User: The target is a type II toxin-antitoxin system RelE/ParE family toxin from unclassified Actinomycetota.

Target sequence: MEFTATPEFLEVYTILDDPTAECVDRAIRRVLVQPDSAWARQNRVVGELGSSWLIALRCHGHDLALYWRQVEAESVELLLLLRQ

Starting nanobody, numbered sequentially along the chain: EVQLVESGGGLVQPGGSLRLSCAASGVTYSPLAMGWFRQAPGKGREFVATHYSYLDTDRTNYADSVKGRFTISRDNAGNSVYLQMNSLRAEDTAVYYCLFVLPGYSSGSAFARYWGQGTQVTVSS

Backbone model:
């Protein structure tokens, strides 16, 4: 499974401490291995480009939301990472 | 093997300036992001400035405490990142670290994060 990341995602990801970044990396890997899983698609978000998905994460005391979408059968896009 | 080397630290009086450099070797792809972080004695490492490239535009972000005083930049090849530090204050005293974020290879991570070893900046009368 291929992926890309938006600048908005990278802005948040880059400033994470390493343990939190590793936690986020594990969540991304689960999406890339099983993008159709109930866990990866736990929350549907509808917008102009169709469905995207929100995953709630708890990483070392931080509450985060990972937004992603499927671009093609073999490609996903990491849209946004938000602190909640 | 990616290696990052910071330079340009030193001792400077309040109100002075320093320019930090971070040079990367072993980089085969352009970094997705580059940044500067700092760690003062007895404190955690904190974000200072970041740079991202997106299409034909660059984005930068700064910690509130350094806005208007510090400027992040990079060379055209994208293998070096700089931090111009002006109007330095005692509270800027810290070890400064650079970070590169590259695309991850298939070894279990989406991204590869590389840190330098740090360069000391001391602002004192």
């Amino acid at each position: 499974m291929e992926f890309t990341a938006t600048p908005e995602f990278l802005e948040v990801y880059t400033i994470l401490d390493d343990p939190t970044a590793e936690c986020v990396d594990r969540a991304i890997r689960r999406v890339l291995v099983q993008p159709d899983s109930a866990w990866a698609r736990q929350n549907r978000v509808v917008g102009e480009l169709g469905s995207s998905w929100l995953i709630a994460l708890r990483c070392h005391g931080h509450d985060l939301a990972l937004y992603w979408r499927q671009v093609e059968a073999e490609s996903v896009e990491l849209l946004l990472l938000l602190r909640q | 093997e990616v290696q990052l080397v910071e330079s340009g630290g030193g001792l400077v009086q309040p109100g002075g300036s320093l320019r930090l450099s971070c040079a990367a070797s072993g980089v085969t792809y352009s970094p997705l992001a580059m940044g500067w972080f700092r760690q003062a004695p007895g404190k955690g490492r904190e974000f200072v400035a970041t740079h991202y490239s997106y299409l034909d535009t660059d984005r930068t972000n700064y910690a509130d405490s350094v806005k208007g005083r510090f400027t992040i930049s990079r060379d055209n090849a994208g293998n070096s990142v700089y931090l111009q530090m002006n109007s330095l204050r005692a509270e800027d005293t810290a070890v400064y670290y650079c970070l590169f974020v590259l695309p991850g290879y298939s070894s279990g991570s989406a991204f590869a994060r590389y840190w330098g070893q740090g360069t000391q900046v001391t602002v004192s009368s």

Expert: All structures and binding effects here are computed predictions, not experimental measurements.

User: What does Y52D+A110M do to the binder?

Expert: It is predicted to be harmful, so the starting design remains the template. In CDR2, Y52 lies against target L10 and E11, whereas D52 keeps only L10, perhaps because E11 repels it. In CDR3, M110 reaches target L32 as well as F3 and I28, but that does not rescue the pair.

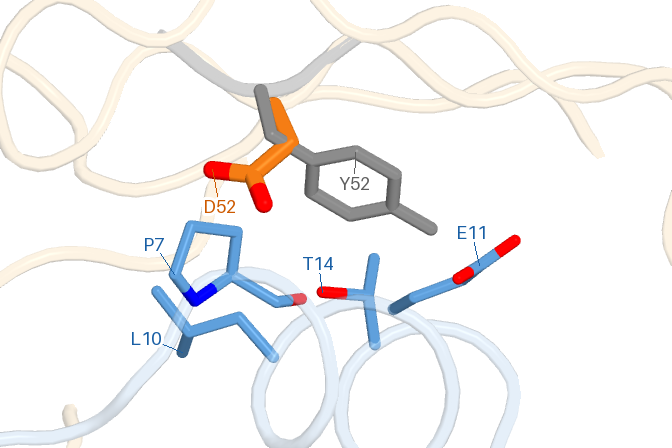
Y52D, with the old side chain gray, the new one orange, and target P7, L10, E11 and T14 blue. Throughout, dashed lines are the polar contacts of just the one model drawn; the text counts only contacts that most of the models share.

User: What about Y54L+V101W+F111L?

Expert: The calculation strongly disfavors it. In the template, Y54 meets target P7, V101 meets Y13, and F111 nestles among F3, F9, Y13, I28 and L78. The variant has no reliable placement, so crowding by the bulky tryptophan is only a guess.

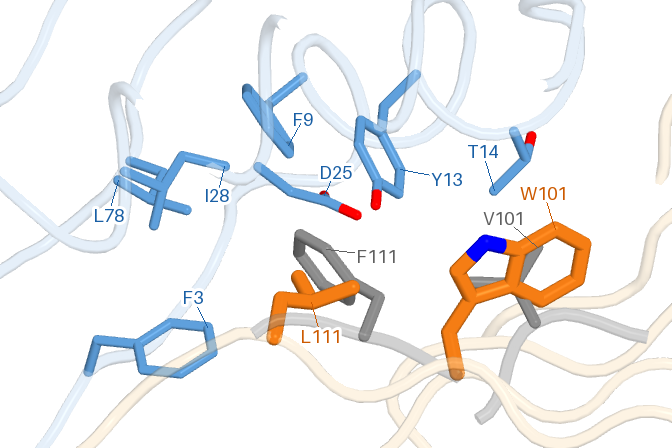
F111L and V101W with target F3, F9, Y13, I28 and L78.

User: And T50L+A110M+R113H?

Expert: This is predicted to be harmless but no help, and the template stays. Binder R113 pairs with target D18 and hydrogen-bonds to the backbone of Y13 and L16; H113 merely rests on T14. The binder shifts, with L50 reaching target P7 and the M110 backbone bonding to Y13 and D25, which may compensate.

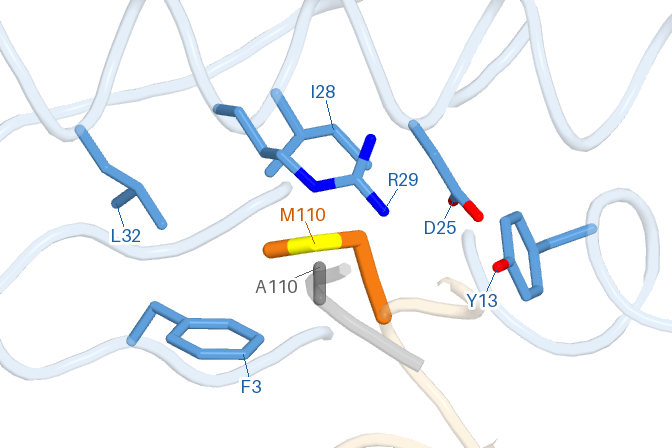
A110M with target F3, Y13, D25, I28 and R29.

User: How does A110V+F111Y fare?

Expert: It is a much poorer predicted binder. V110 keeps alanine's contacts with target F3 and I28, but Y111 loses I28 and L78 while gaining L10. Its hydroxyl may suit this greasy patch badly, though the valine could share the blame.

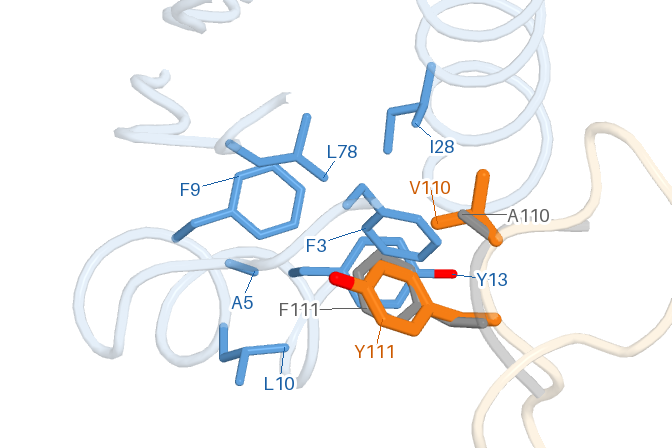
F111Y and A110V with target F3, F9, L10, Y13, I28 and L78.

User: What happens with L99F+R113K?

Expert: Binding is less likely, by the model. F99 touches target T14 as leucine does, but K113 only grazes Y13, D18 and A21, losing arginine's salt bridge and hydrogen bonds. Positive charge alone seems unable to reproduce what the branched guanidinium group does.

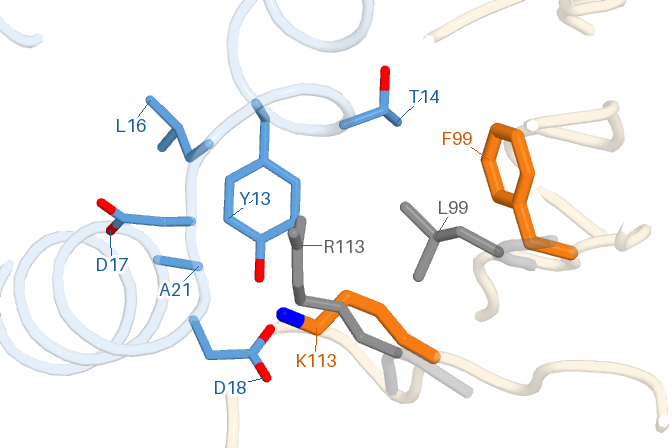
R113K and L99F with target Y13, T14, L16, D18 and A21.

User: And G108L+F111W?

Expert: The pair is predicted to be very harmful. G108 brushes target R29, while L108 finds no lasting partner. W111 leaves the hydrophobic patch for target E22, suggesting that the larger ring does not fit where phenylalanine sits.

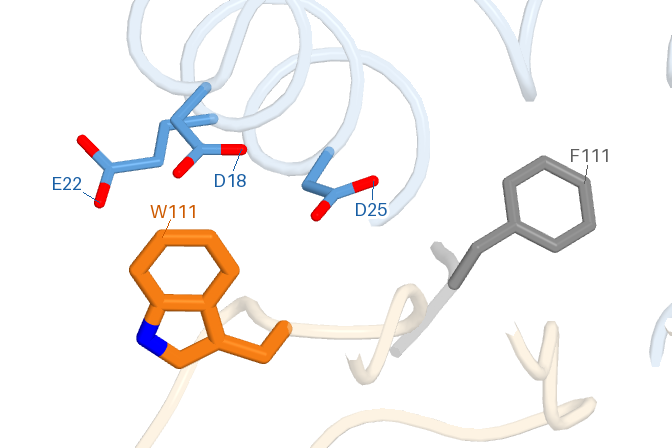
F111W with target D18, E22 and D25, the old binder laid onto the new pose.

User: What comes of Y54F+R59H+G108D+F111L?

Expert: It is about as likely to bind, by the model, and is not kept. L111 holds target F3, F9 and Y13, losing I28 and L78 but bonding to D25 through its backbone. H59 gives up the salt bridge to target E8, F54 adds A5 and T6, and D108 only skims D25 and R29. Leucine is thus tolerated at 111, at least in this company.

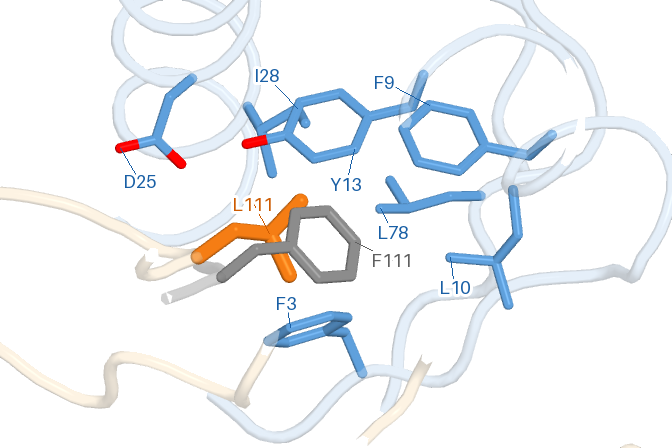
F111L with target F3, F9, Y13, D25, I28 and L78.

User: What about Y52F+R59K+L99F+A110M?

Expert: It is heavily disfavored by the calculation. The original residues span the site: Y52 on target L10 and E11, R59 on P7 and E8, L99 on T14, and A110 on F3 and I28. No trustworthy complex emerges, so contacts cannot identify the cause.

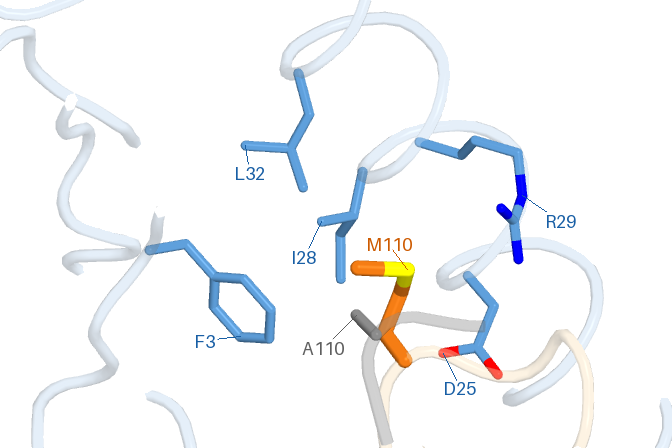
A110M with target F3, D25, I28, R29 and L32.

User: How does Y52T+P103A do?

Expert: It is a better predicted binder and becomes the template. T52 retains target L10 and E11, while position 103 in CDR3 has no stable contact before or after. Binder Y54 now reaches target T4, T57 reaches P7, and R59 lies against E8. A smaller residue at 52 may let CDR2 settle closer, though removing the proline could also matter.

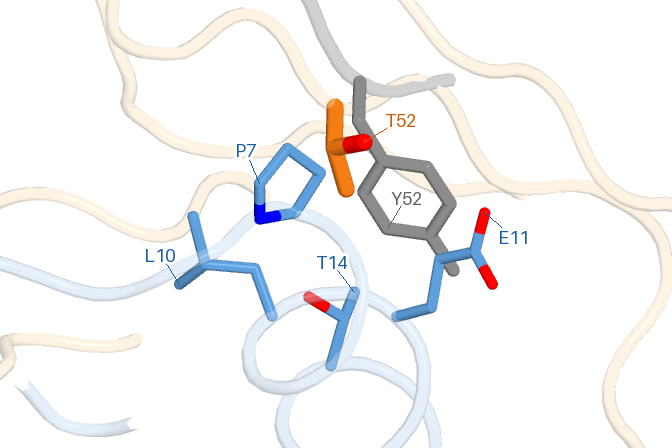
Y52T with target P7, L10, E11 and T14.

User: And L55N+G104D?

Expert: These substitutions are predicted to be harmless, without a gain, so the template stands. Neither leucine nor asparagine at binder position 55 holds the target, and D104 adds only a faint touch on target F3.

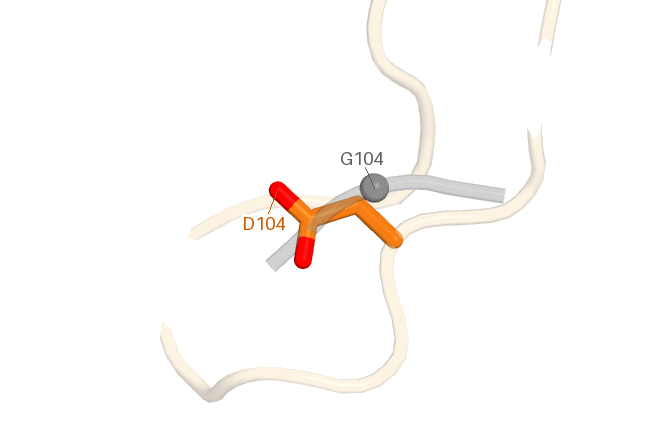
G104D, with no target residue close enough to be drawn.

User: What does R59S+R113L do?

Expert: It makes binding far less likely, by the model. In the template, R59 forms salt bridges with target E8 and E11, while R113 pairs with D18 and bonds to the backbone of Y13, T14 and L16. Neither replacement offers a charge, which may be why the variant cannot be placed reliably.

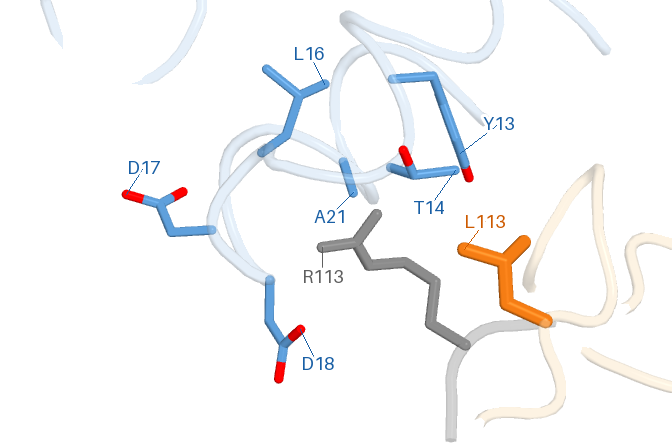
R113L with target Y13, T14, L16, D18 and A21.

User: What about T52V+Y54I+G104D?

Expert: The calculation favors it, making it the new template. V52 adds target P7 to L10 and E11, and I54 covers A5, P7 and L10 where tyrosine meets T4 and A5. Branched aliphatic side chains plausibly suit this nonpolar start of the target helix. D104 has no lasting contact, and its contribution is not isolated.

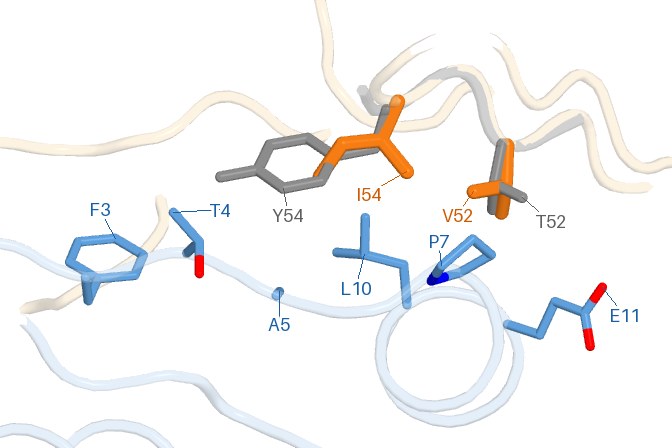
Y54I and T52V with target T4, A5, P7, L10 and E11.

User: And V101Y+F111I+R113T?

Expert: This is a far poorer predicted binder. It replaces V101 against target Y13 and T14, the F111 ring in the hydrophobic patch, and the R113 charge beside target D18. All three adjoin target Y13, so the combined disruption may be too great, but there is no dependable pose to confirm it.

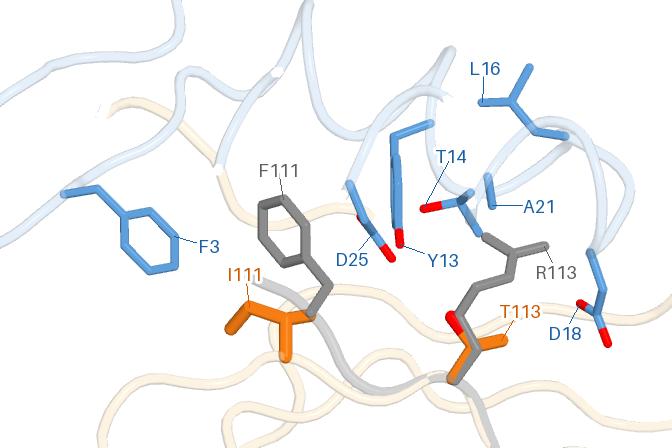
F111I and R113T with target F3, Y13, L16 and D18, the variant laid onto the earlier design's pose.

User: How does I54F+S107Y fare?

Expert: The calculation neither favors nor disfavors it, and it is not carried forward. F54 keeps target P7 but loses A5 and L10, while Y107 brushes V33 where serine has no steady partner. The contacts do not explain why the reduced packing costs so little.

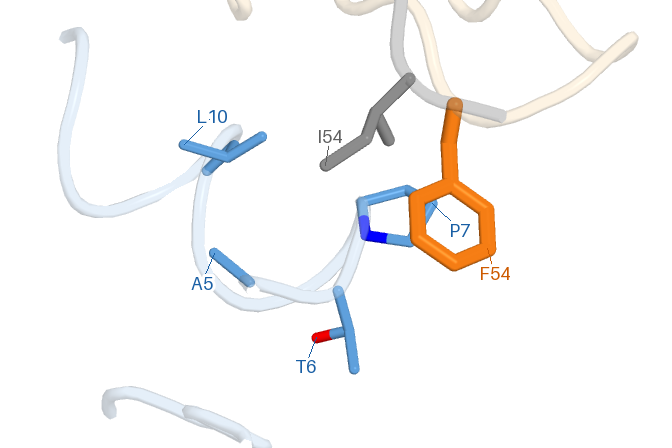
I54F with target A5, T6, P7 and L10.

User: What happens with L99F+F111M+R113V?

Expert: It is predicted to be very harmful. F99 stays on target T14, but M111 keeps only F3, F9 and Y13, losing L10, I28 and L78. V113 rests on target Y13 and T14 without arginine's polar bonds. The binder shifts, plausibly because two CDR3 anchors weaken together.

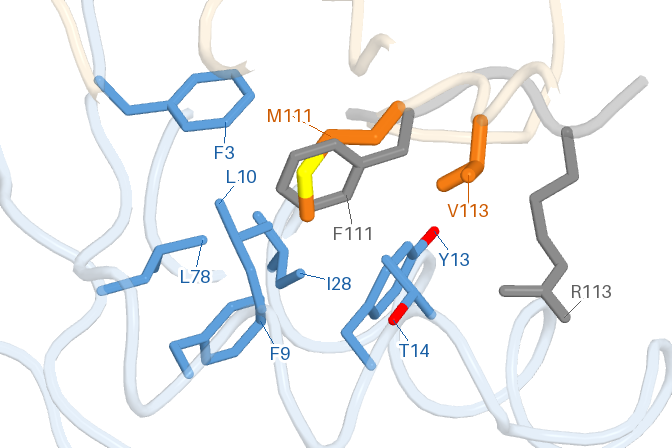
F111M and R113V with target F3, F9, Y13, T14, I28 and L78.

User: And A33G+V52T+I54F+L102S?

Expert: The variant is less likely to bind, by the model. In CDR1, G33 lacks the methyl group that rests on target T14. T52 loses target P7, F54 trades A5 and L10 for T4, and position 102 stays unengaged. Since I54F is tolerated in another trial, accumulated packing losses are a reasonable explanation.

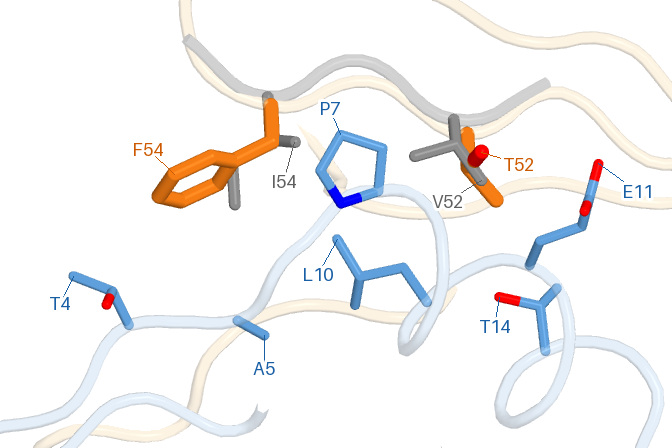
I54F and V52T with target T4, A5, P7, L10 and E11.

User: What about V52I+R59K+L99Y+F111G?

Expert: It is strongly disfavored by the calculation. G111 has no side chain to fill the hydrophobic patch, probably the main cost, and the binder moves. K59 retains only the salt bridge to target E11. I52 preserves valine's contacts and Y99 adds a hydrogen bond to the target T14 backbone, without making up the difference.

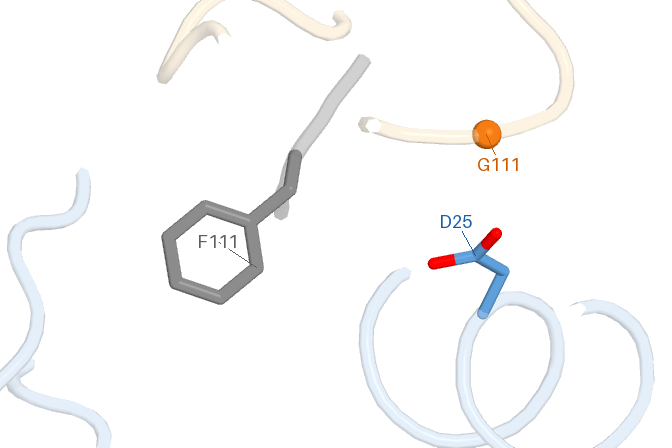
F111G with target D25, the old binder laid onto the new pose.

User: How does T50S+V52Q+V101Y+A110Q do?

Expert: Binding is much less likely, by the model. The template sets compact side chains against the target: T50 on T14, V52 on P7, L10 and E11, V101 on Y13 and T14, and A110 on F3 and I28. The variant has no credible placement. Every trial with a large aromatic at 101 ends this way, hinting at limited room, though none isolates it.

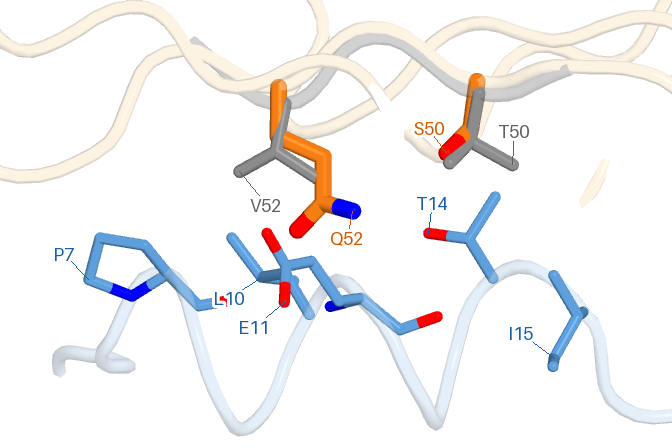
V52Q and T50S with target P7, L10, E11, T14 and I15, the variant laid onto the earlier design's pose.

User: And I54T+T57I+A103V+G108R?

Expert: This set is predicted to be helpful and becomes the template. T54 keeps target P7 and L10, adds T6, and hydrogen-bonds to the A5 backbone, which isoleucine's side chain cannot do. V103 turns a faint touch on target F3 into packing, I57 stays on P7, and R108 only grazes R29. Binder L55 also settles onto target T4 and T6. The new bond and packing probably contribute, but no substitution can take sole credit.

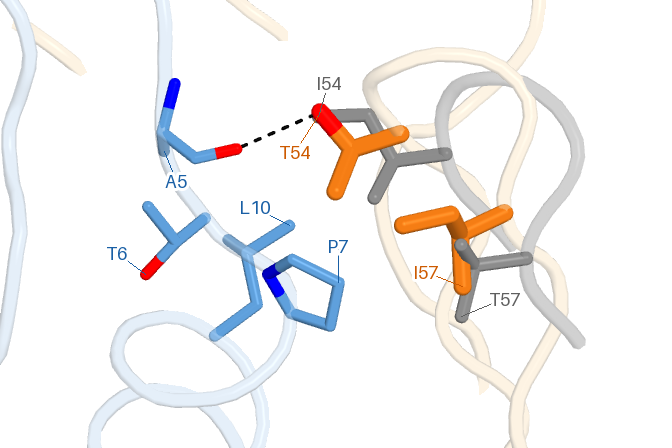
I54T and T57I with target A5, T6, P7 and L10.

User: Which design is best overall?

Expert: That template is a far better predicted binder than the start, with a confidently modelled interface. It carries Y52V+Y54T+T57I+P103V+G104D+G108R.

Its sequence: EVQLVESGGGLVQPGGSLRLSCAASGVTYSPLAMGWFRQAPGKGREFVATHVSTLDIDRTNYADSVKGRFTISRDNAGNSVYLQMNSLRAEDTAVYYCLFVLVDYSSRSAFARYWGQGTQVTVSS

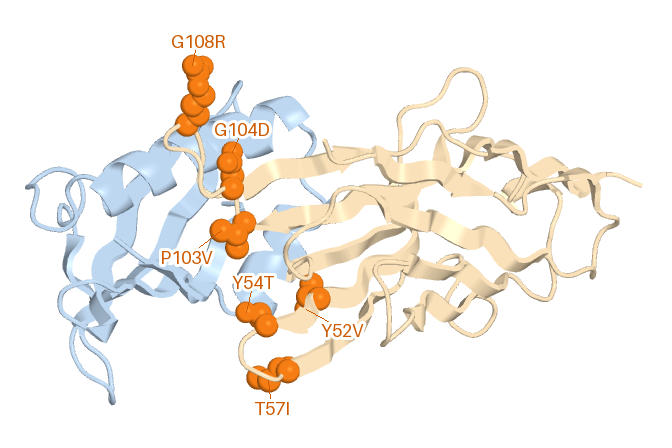
The whole final complex, with the target pale blue, the binder pale orange, and side chains that differ from the start as orange spheres.

User: What does this target want from a binder?

Expert: The predictions favor two CDR3 anchors. One is phenylalanine at 111, filling the hydrophobic patch of target F3, F9, L10, Y13, I28 and L78. The other is arginine at 113, pairing with target D18 and bonding to the backbone of Y13, T14 and L16. Around them, the best design has small nonpolar residues at 101, 103 and 110.

In CDR2, the predictions favor compact, branched side chains along target T4 to E11, with valine at 52 for packing and threonine at 54 for a backbone hydrogen bond, while R59 matches the acidic E8 and E11. Binder A33, T50 and L99 cover target T14. The framework adds F37 and F47 on target I15, N61 on E11 and W115 on D18, though no trial varies these.

The calculation disfavors designs with glycine, tyrosine or tryptophan at 111, large aromatics at 99 or 101, or both anchors replaced at once. Leucine at 111 and histidine at 113 are each tolerated in one combination, without a gain. Because every trial combines substitutions, these preferences for individual positions remain inferences.